# Nanobody mutations against a sensory rhodopsin transducer

The target is the sensory rhodopsin transducer from Polyangium.

Target sequence: MSKPAGCKRWSVAEGHVAKRADGAEPDGANDVLWLLNASTHEAHVEIMVYFEHRAPAGPYRLTLLPERSRRVRWQDLEGPEPLPIGTDFASVIESDVPIVVQYTRVGAGGGGAMTTIAHSERCGM

Starting nanobody, numbered sequentially along the chain: QLQLVESGGGLVQAGGSMRLSCAASRNDDFNYVGWHRQAPGKQRELVAKIYDGIPYYADSVKGRFTISRDNTKNTVYLQMNSLKVEDTAVYYCAAGFFFSPGFYWGQGTQVTVSS

Structure prediction before any mutation:
């Protein structure tokens, strides 16, 4: 029998929510998670965020519909505490069904982009 | 529906100790339980949490506060030692399930630390 695409645990060692120069909501050089749920079940995702100088934040939660992808910004995540703006962090992303996670950072003004598949664990489960 | 009820707050002198309790109205398998606090004129902030069995603490309380959970009593505790005036706040209990997008909150209990 074929195994579902993806893995249940992912990490990204880089993350940031940029502060706007005018004090409005974050914009510009933004991090984006691209999430794929190729399975026939809803994926329930929890994200813990880790910092250099404070205790981890989270969990932050989201749901991926069956057979769908989703583009998510850090600032769109829902959790018991706000995600800090203007500081660097890392993340651990867990899902109850296998998913695929890709991380992209777009430079300010749309100049340049860096993208990578996140580090994966618990694949094929 | 599920209710969280905090107790144990009150007045205490700086340097003292206090234990808060949070009773859940039913026996649920929470993957998140936590204590948050809100001082007058400030935003609510994390104090301590247990997520998937692992405790986490705000830096301001680490070493002084201990979060614990007794699943047989559906109760979460916050042991607060070496209390400081800046610990004065309303303390809220929160809980959540892995498969639920929302979090449940208690009504809060006042903790006042006098100098």
């Amino acid at each position: 029998m074929s195994k579902p695409a993806g893995c249940k645990r992912w990490s990204v060692a880089e993350g940031h929510v940029a502060k706007r120069a005018d004090g409005a909501e974050p914009d510009g050089a933004n991090d984006v998670l691209w999430l794929l749920n190729a399975s026939t079940h809803e994926a329930h995702v929890e994200i813990m965020v880790y910092f250099e100088h404070r205790a981890p934040a989270g969990p932050y939660r989201l749901t991926l519909l069956p057979e769908r992808s989703r583009r998510v910004r850090w600032q769109d995540l829902e959790g018991p505490e706000p995600l800090p703006i203007g500081t660097d962090f890392a993340s651990v992303i867990e899902s109850d069904v296998p998913i695929v996670v890709q991380y992209t950072r777009v430079g300010a003004g749309g100049g340049g982009a860096m993208t990578t598949i996140a580090h994966s664990e618990r694949c094929g489960m | 529906q599920l209710q969280l009820v905090e107790s144990g707050g009150g007045l205490v002198q700086a340097g003292g100790s206090m234990r808060l309790s949070c009773a859940a109205s039913r026996n649920d398998d929470f993957n998140y339980v936590g204590w948050h606090r809100q001082a007058p004129g400030k935003q609510r902030e994390l104090v301590a949490k247990i997520y998937d069995g692992i405790p986490y603490y705000a830096d301001s309380v680490k070493g002084r506060f201990t979060i614990s959970r007794d699943n047989t009593k559906n109760t979460v505790y916050l042991q607060m030692n070496s209390l400081k005036v800046e610990d004065t706040a309303v303390y809220y209990c929160a809980a959540g399930f892995f498969f639920s997008p929302g979090f449940y909150w208690g009504q809060g209990t006042q903790v006042t630390v006098s100098s």

All structures and effects on binding described here are computed predictions, not measurements.

## 1. G102->W

G102, in the binder's CDR3, makes only glancing contact with target R61. Tryptophan here is predicted to weaken binding greatly. The variant has no reliable bound model, possibly because the loop cannot accommodate an indole where it had no side chain.

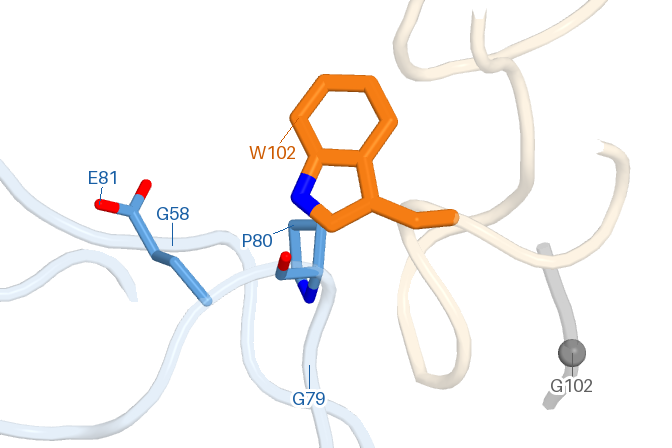
G102->W overlaid on the earlier pose, with the old residue gray, the new one orange and target G58, G79, P80 and E81 blue. Here and below, any dashes link polar atoms that lie close in one sampled model; only those that persist from model to model count as bonds in the text.

## 2. Y51->M

Binder Y51, in CDR2, hydrogen bonds to target E46 and packs against target E46, M48 and P59. With methionine, predicted affinity is much lower. No dependable complex emerges, which suggests that a flexible hydrophobic chain cannot replace the ring and its hydroxyl.

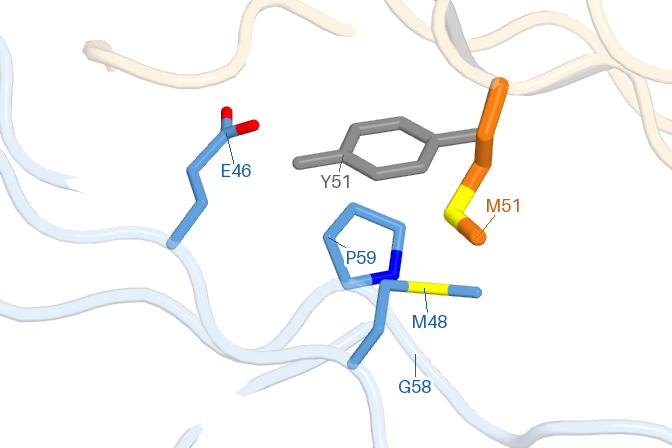
Y51->M overlaid on the earlier pose, with target E46, M48, G58 and P59.

## 3. F97->P

Binder F97, in CDR3, hydrogen bonds to target R61 through its backbone. Proline is computed to be favorable, and this variant becomes the current lead. The backbone bond persists, while neighboring binder F98 loses its packing against target H44, E46 and D96. These contacts do not explain the gain, although the phenyl ring at 97 appears dispensable.

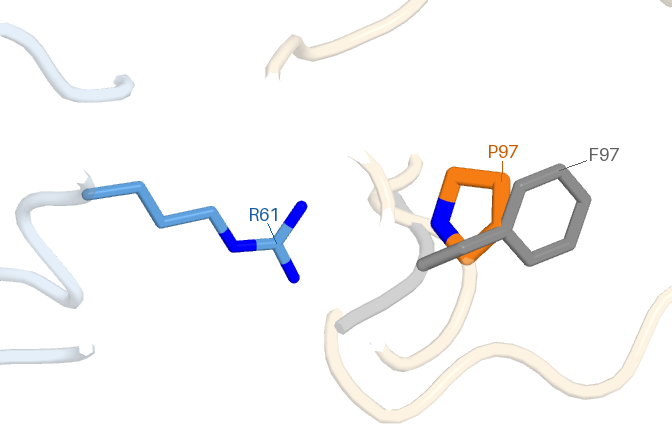
F97->P with target R61.

## 4. G102->T

Threonine replaces binder G102, which only grazes target R61. Predicted affinity is essentially unchanged, and the current lead keeps glycine. T102 makes the same marginal contact, so the position seems to tolerate a small side chain without benefiting from it.

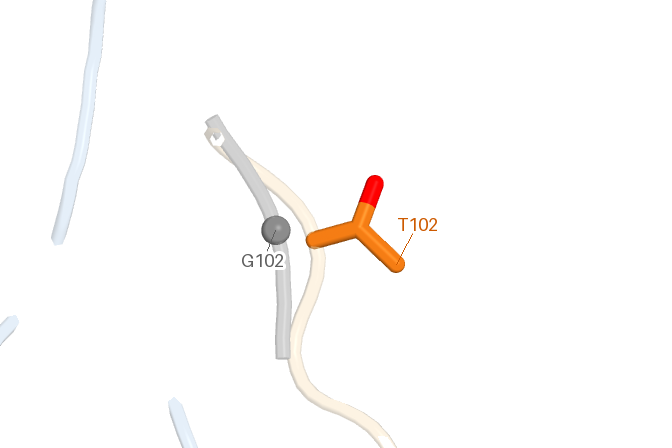
G102->T, with no target residue close enough to be drawn.

## 5. F99->S

Binder F99, in CDR3, rests against target H44 and D96. The mutation to serine is computed to be strongly unfavorable. The binder can no longer be placed with confidence, probably because serine offers little of the ring's packing surface.

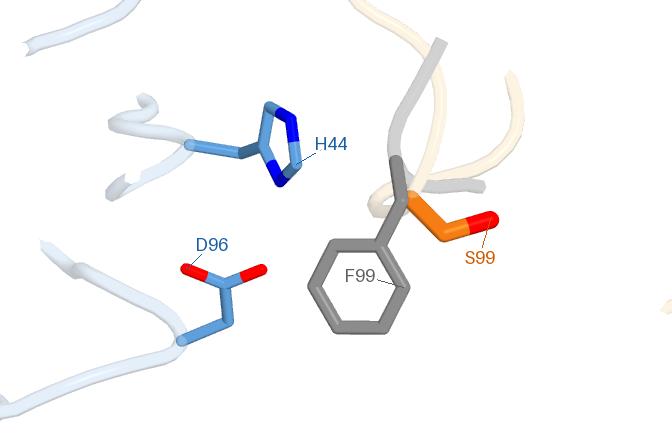
F99->S with target H44 and D96.

## 6. Y56->L

Binder Y56, in CDR2, lies against target M48 and P56. Leucine is predicted to weaken binding sharply, and its contacts are uncertain. A flat aromatic face may cover the methionine and proline better than a shorter, branched side chain does.

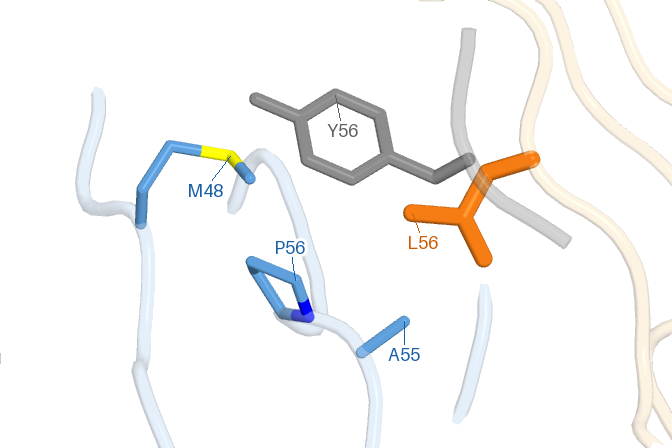
Y56->L with target M48, A55 and P56.

## 7. F103->R

Binder F103, in CDR3, packs against target P59, R61, G79 and P80. Predicted affinity is far lower with arginine, and no convincing complex results. The mutation would put a positive charge beside target R61 and remove a ring suited to the two prolines, either of which could be costly.

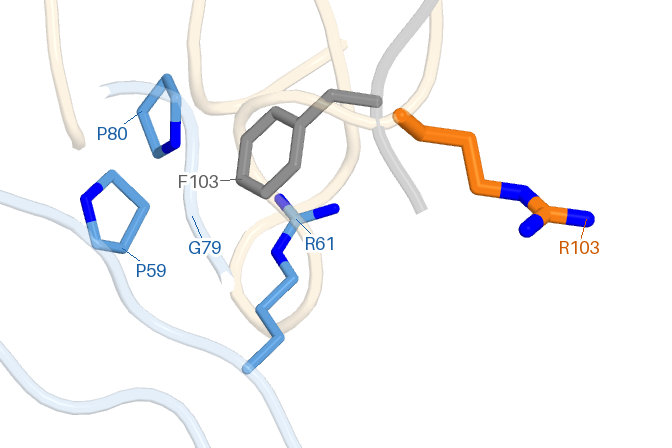
F103->R overlaid on the earlier pose, with target P59, R61, G79 and P80.

## 8. F103->M

Methionine replaces the same binder ring, which contacts target P59, R61, G79 and P80. The change is computed to be highly unfavorable and leaves the binding mode unresolved. Because methionine is neutral and nonpolar, the site seems to need the shape of the ring as well as its hydrophobicity.

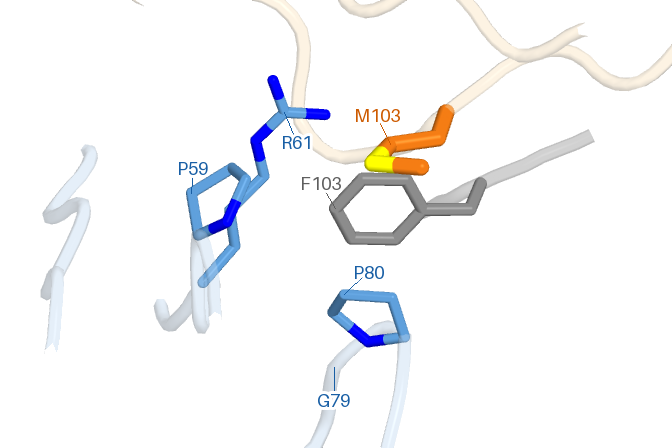
F103->M with target P59, R61, G79 and P80.

## 9. G96->S

Binder G96, in CDR3, is only just in contact with target R61. Serine leaves predicted affinity about the same and is not carried forward. S96 hydrogen bonds to R61, but binder P97 loses its backbone bond to that residue, and binder L46 loses its packing against target E81. The gain and losses may cancel.

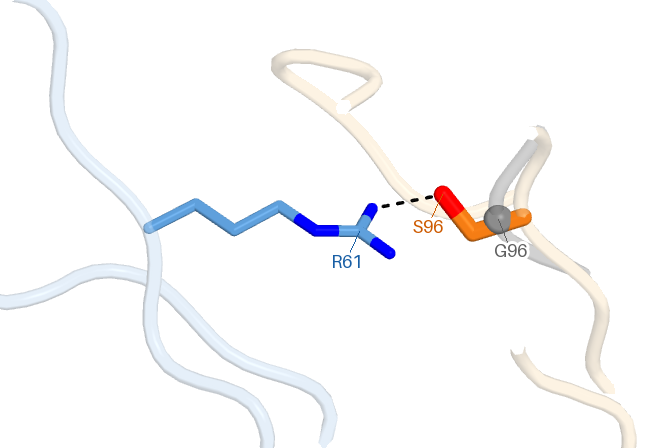
G96->S with target R61.

## 10. F103->P

Proline takes the place of binder F103 and its packing against target P59, R61, G79 and P80. This is predicted to weaken binding severely, with no trustworthy placement of the binder. Loss of the aromatic ring is again the likely cause, perhaps compounded by proline's constraint on the backbone.

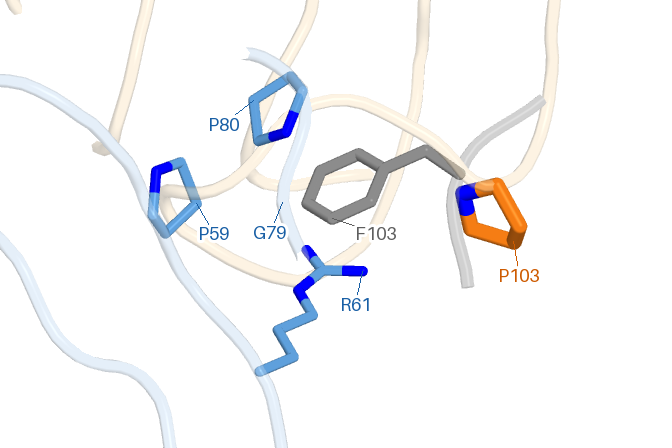
F103->P overlaid on the earlier pose, with target P59, R61, G79 and P80.

## 11. K49->W

Binder K49, in CDR2, hydrogen bonds to the backbone of target P56 and G58 and forms a salt bridge with target E81. Tryptophan gives much lower predicted affinity. The modelled complex is unreliable, and the rigid indole may simply be too large for the space that lysine occupies.

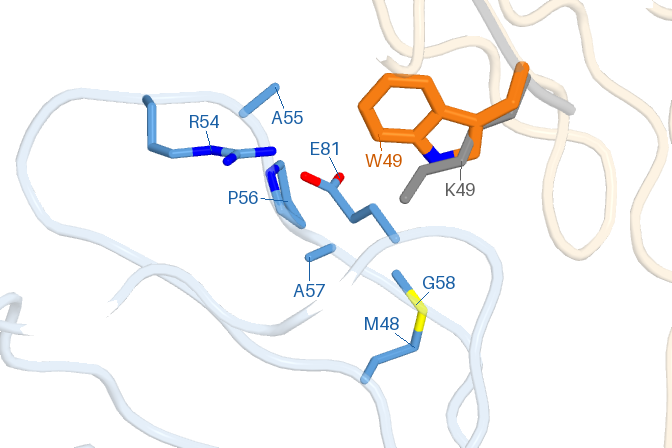
K49->W with target M48, P56, G58, E81 and nearby residues.

## 12. Y51->L

In the current lead, binder Y51 hydrogen bonds to target E46 and sits against target M48 and P59. Leucine is computed to be very unfavorable and yields no well-defined complex. Like methionine, it lacks both the ring and the hydroxyl, so these trials cannot separate the two contributions.

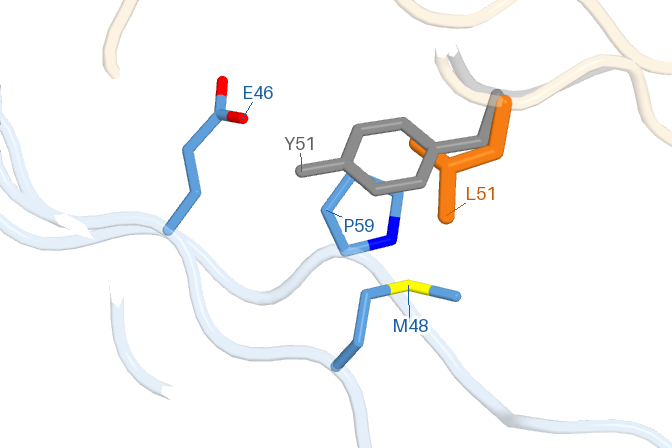
Y51->L overlaid on the earlier pose, with target E46, M48 and P59.

## 13. D29->F

Binder D29, in CDR1, has no persistent contact with the target. Phenylalanine is predicted to weaken binding greatly, and the bound arrangement becomes uncertain. Direct contacts offer no explanation, though the aspartate might help maintain the shape of CDR1.

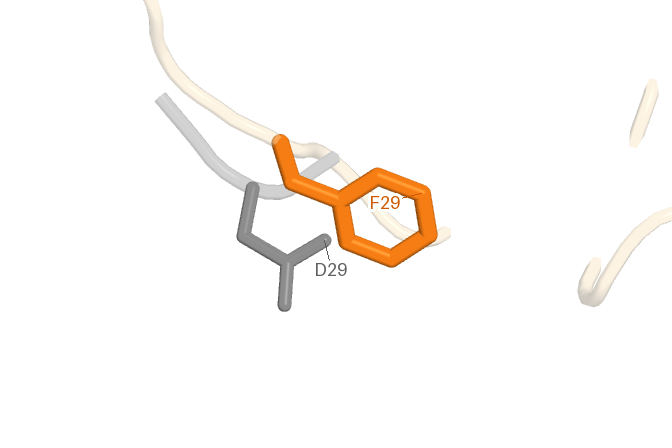
D29->F overlaid on the earlier pose, with no target residue close enough to be drawn.

## 14. S100->Y

Binder S100, in CDR3, makes a backbone hydrogen bond to target R61. With tyrosine, predicted affinity falls steeply, and no new contacts can be assigned reliably. The larger side chain may disturb the loop conformation that presents this backbone to R61.

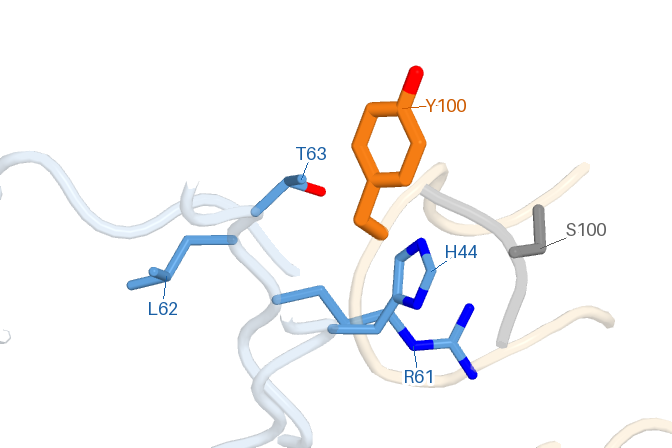
S100->Y overlaid on the earlier pose, with target H44, R61, L62 and T63.

## 15. F99->Y

This mutation adds a hydroxyl to binder F99, whose ring touches target H44 and D96. It is computed to be strongly unfavorable and gives no credible bound model. The hydroxyl may be crowded or poorly solvated there. Together with the serine result, this suggests a close fit for phenylalanine.

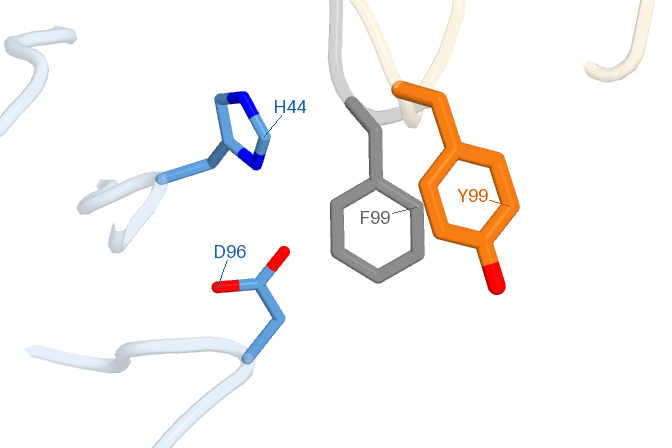
F99->Y overlaid on the earlier pose, with target H44 and D96.

## 16. K49->Y

Tyrosine replaces binder K49, which links target E81 with the backbone of target P56 and G58. The mutation is computed to be roughly neutral, and the current lead retains lysine. Y49 keeps the bond to P56 and packs against target M48, which may compensate for the lost salt bridge and G58 bond.

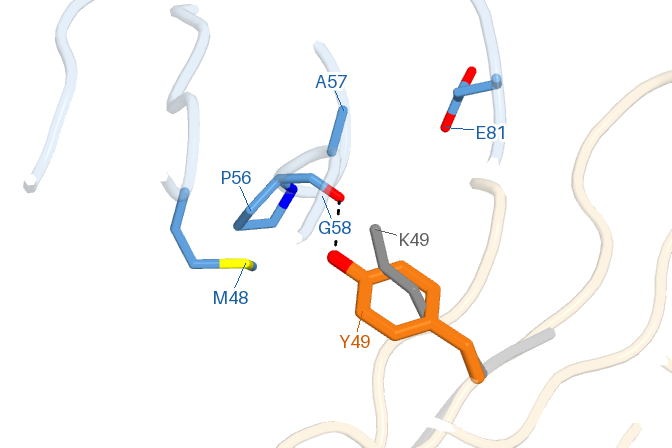
K49->Y with target M48, P56, A57, G58 and E81.

## 17. P97->I

Binder P97 contacts target R61 through a backbone hydrogen bond. Isoleucine is predicted to strengthen binding, making this variant the current lead. The backbone bond remains, binder F98 regains its packing against target H44, E46 and D96, and binder F99 loses contact with D96. Both proline and isoleucine restrict the backbone more than phenylalanine does, and isoleucine may do so while positioning its neighbors better.

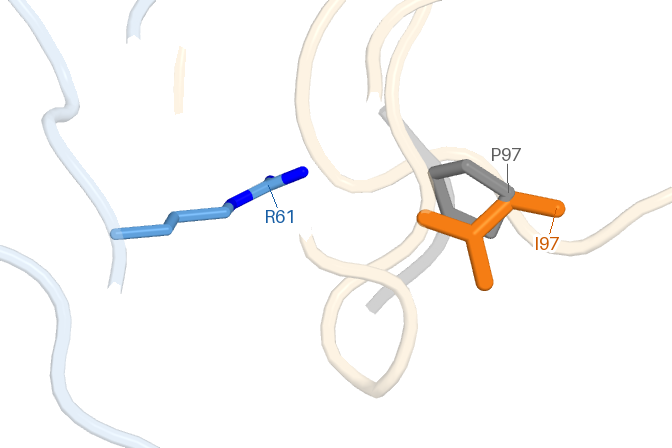
P97->I with target R61.

## 18. K49->R

Arginine is substituted for binder K49, the partner of target E81 and of the target backbone at P56 and G58. Predicted affinity is far lower than for the current lead. R49 keeps only the bond to P56, and binder Y56 loses its packing against target M48. Tyrosine gave up the same two polar contacts but added packing, so the cost here may reflect losses with nothing to offset them.

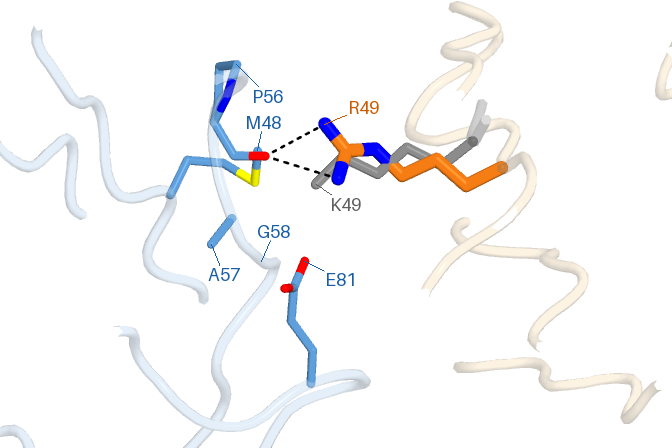
K49->R with target M48, P56, A57, G58 and E81.

## 19. F98->K

Binder F98, in CDR3, packs against target H44, E46 and D96. Predicted affinity is higher with lysine, and the mutation joins the current lead. K98 still lies against E46 and forms a salt bridge with target E94. Binder F99 gains a backbone hydrogen bond to E46 and packing against E46 and E94, while binder Y56 loses contact with target M48. A positive side chain probably suits this acidic patch better than a phenyl ring.

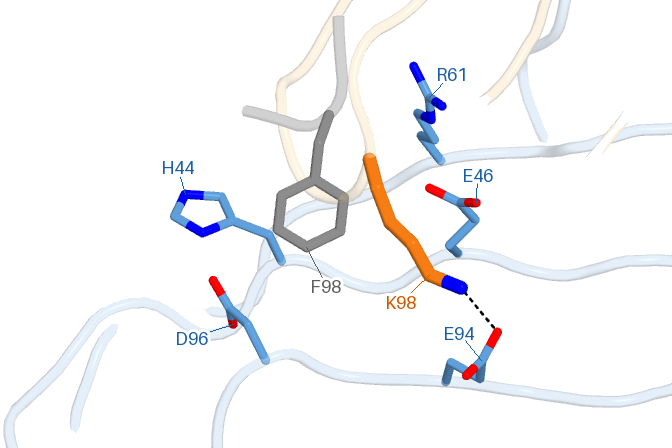
F98->K with target H44, E46, R61, E94 and D96.

## Final design and target preferences

The best design carries F97->I/F98->K. Its predicted affinity is much higher than that of the starting nanobody, and its interface is modelled with confidence.

Final sequence: QLQLVESGGGLVQAGGSMRLSCAASRNDDFNYVGWHRQAPGKQRELVAKIYDGIPYYADSVKGRFTISRDNTKNTVYLQMNSLKVEDTAVYYCAAGIKFSPGFYWGQGTQVTVSS

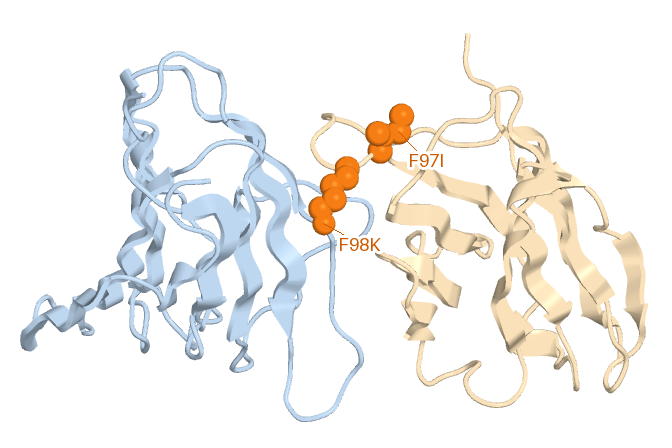
The whole final complex, with the target pale blue, the binder pale orange and the side chains that differ from the start as orange spheres.

The predictions favor aromatic rings on the target's prolines and methionine. Binder F103 covers target P59 and P80, binder Y51 meets target M48 and P59 while hydrogen bonding to E46, and binder Y56 rests on target A55 and P56. Every nonaromatic replacement tried at these positions is computed to be strongly unfavorable. Binder N31, Y32, H36, L46 and W105 also line the interface but are untested.

At the acidic patch formed by target E46, E94 and D96, the predictions favor lysine at binder position 98 beside phenylalanine at 99, where neither serine nor tyrosine substitutes. Target R61 hydrogen bonds to the binder's backbone at 97, 100 and 102, and this stretch does best with isoleucine at 97 and small residues at the other two. At binder position 49, lysine or tyrosine is preferred to arginine or tryptophan.

The predictions argue against bulky aromatics at binder positions 29, 100 and 102. They also caution against assuming that a similar side chain will serve, since F99->Y and K49->R are both predicted to weaken binding greatly.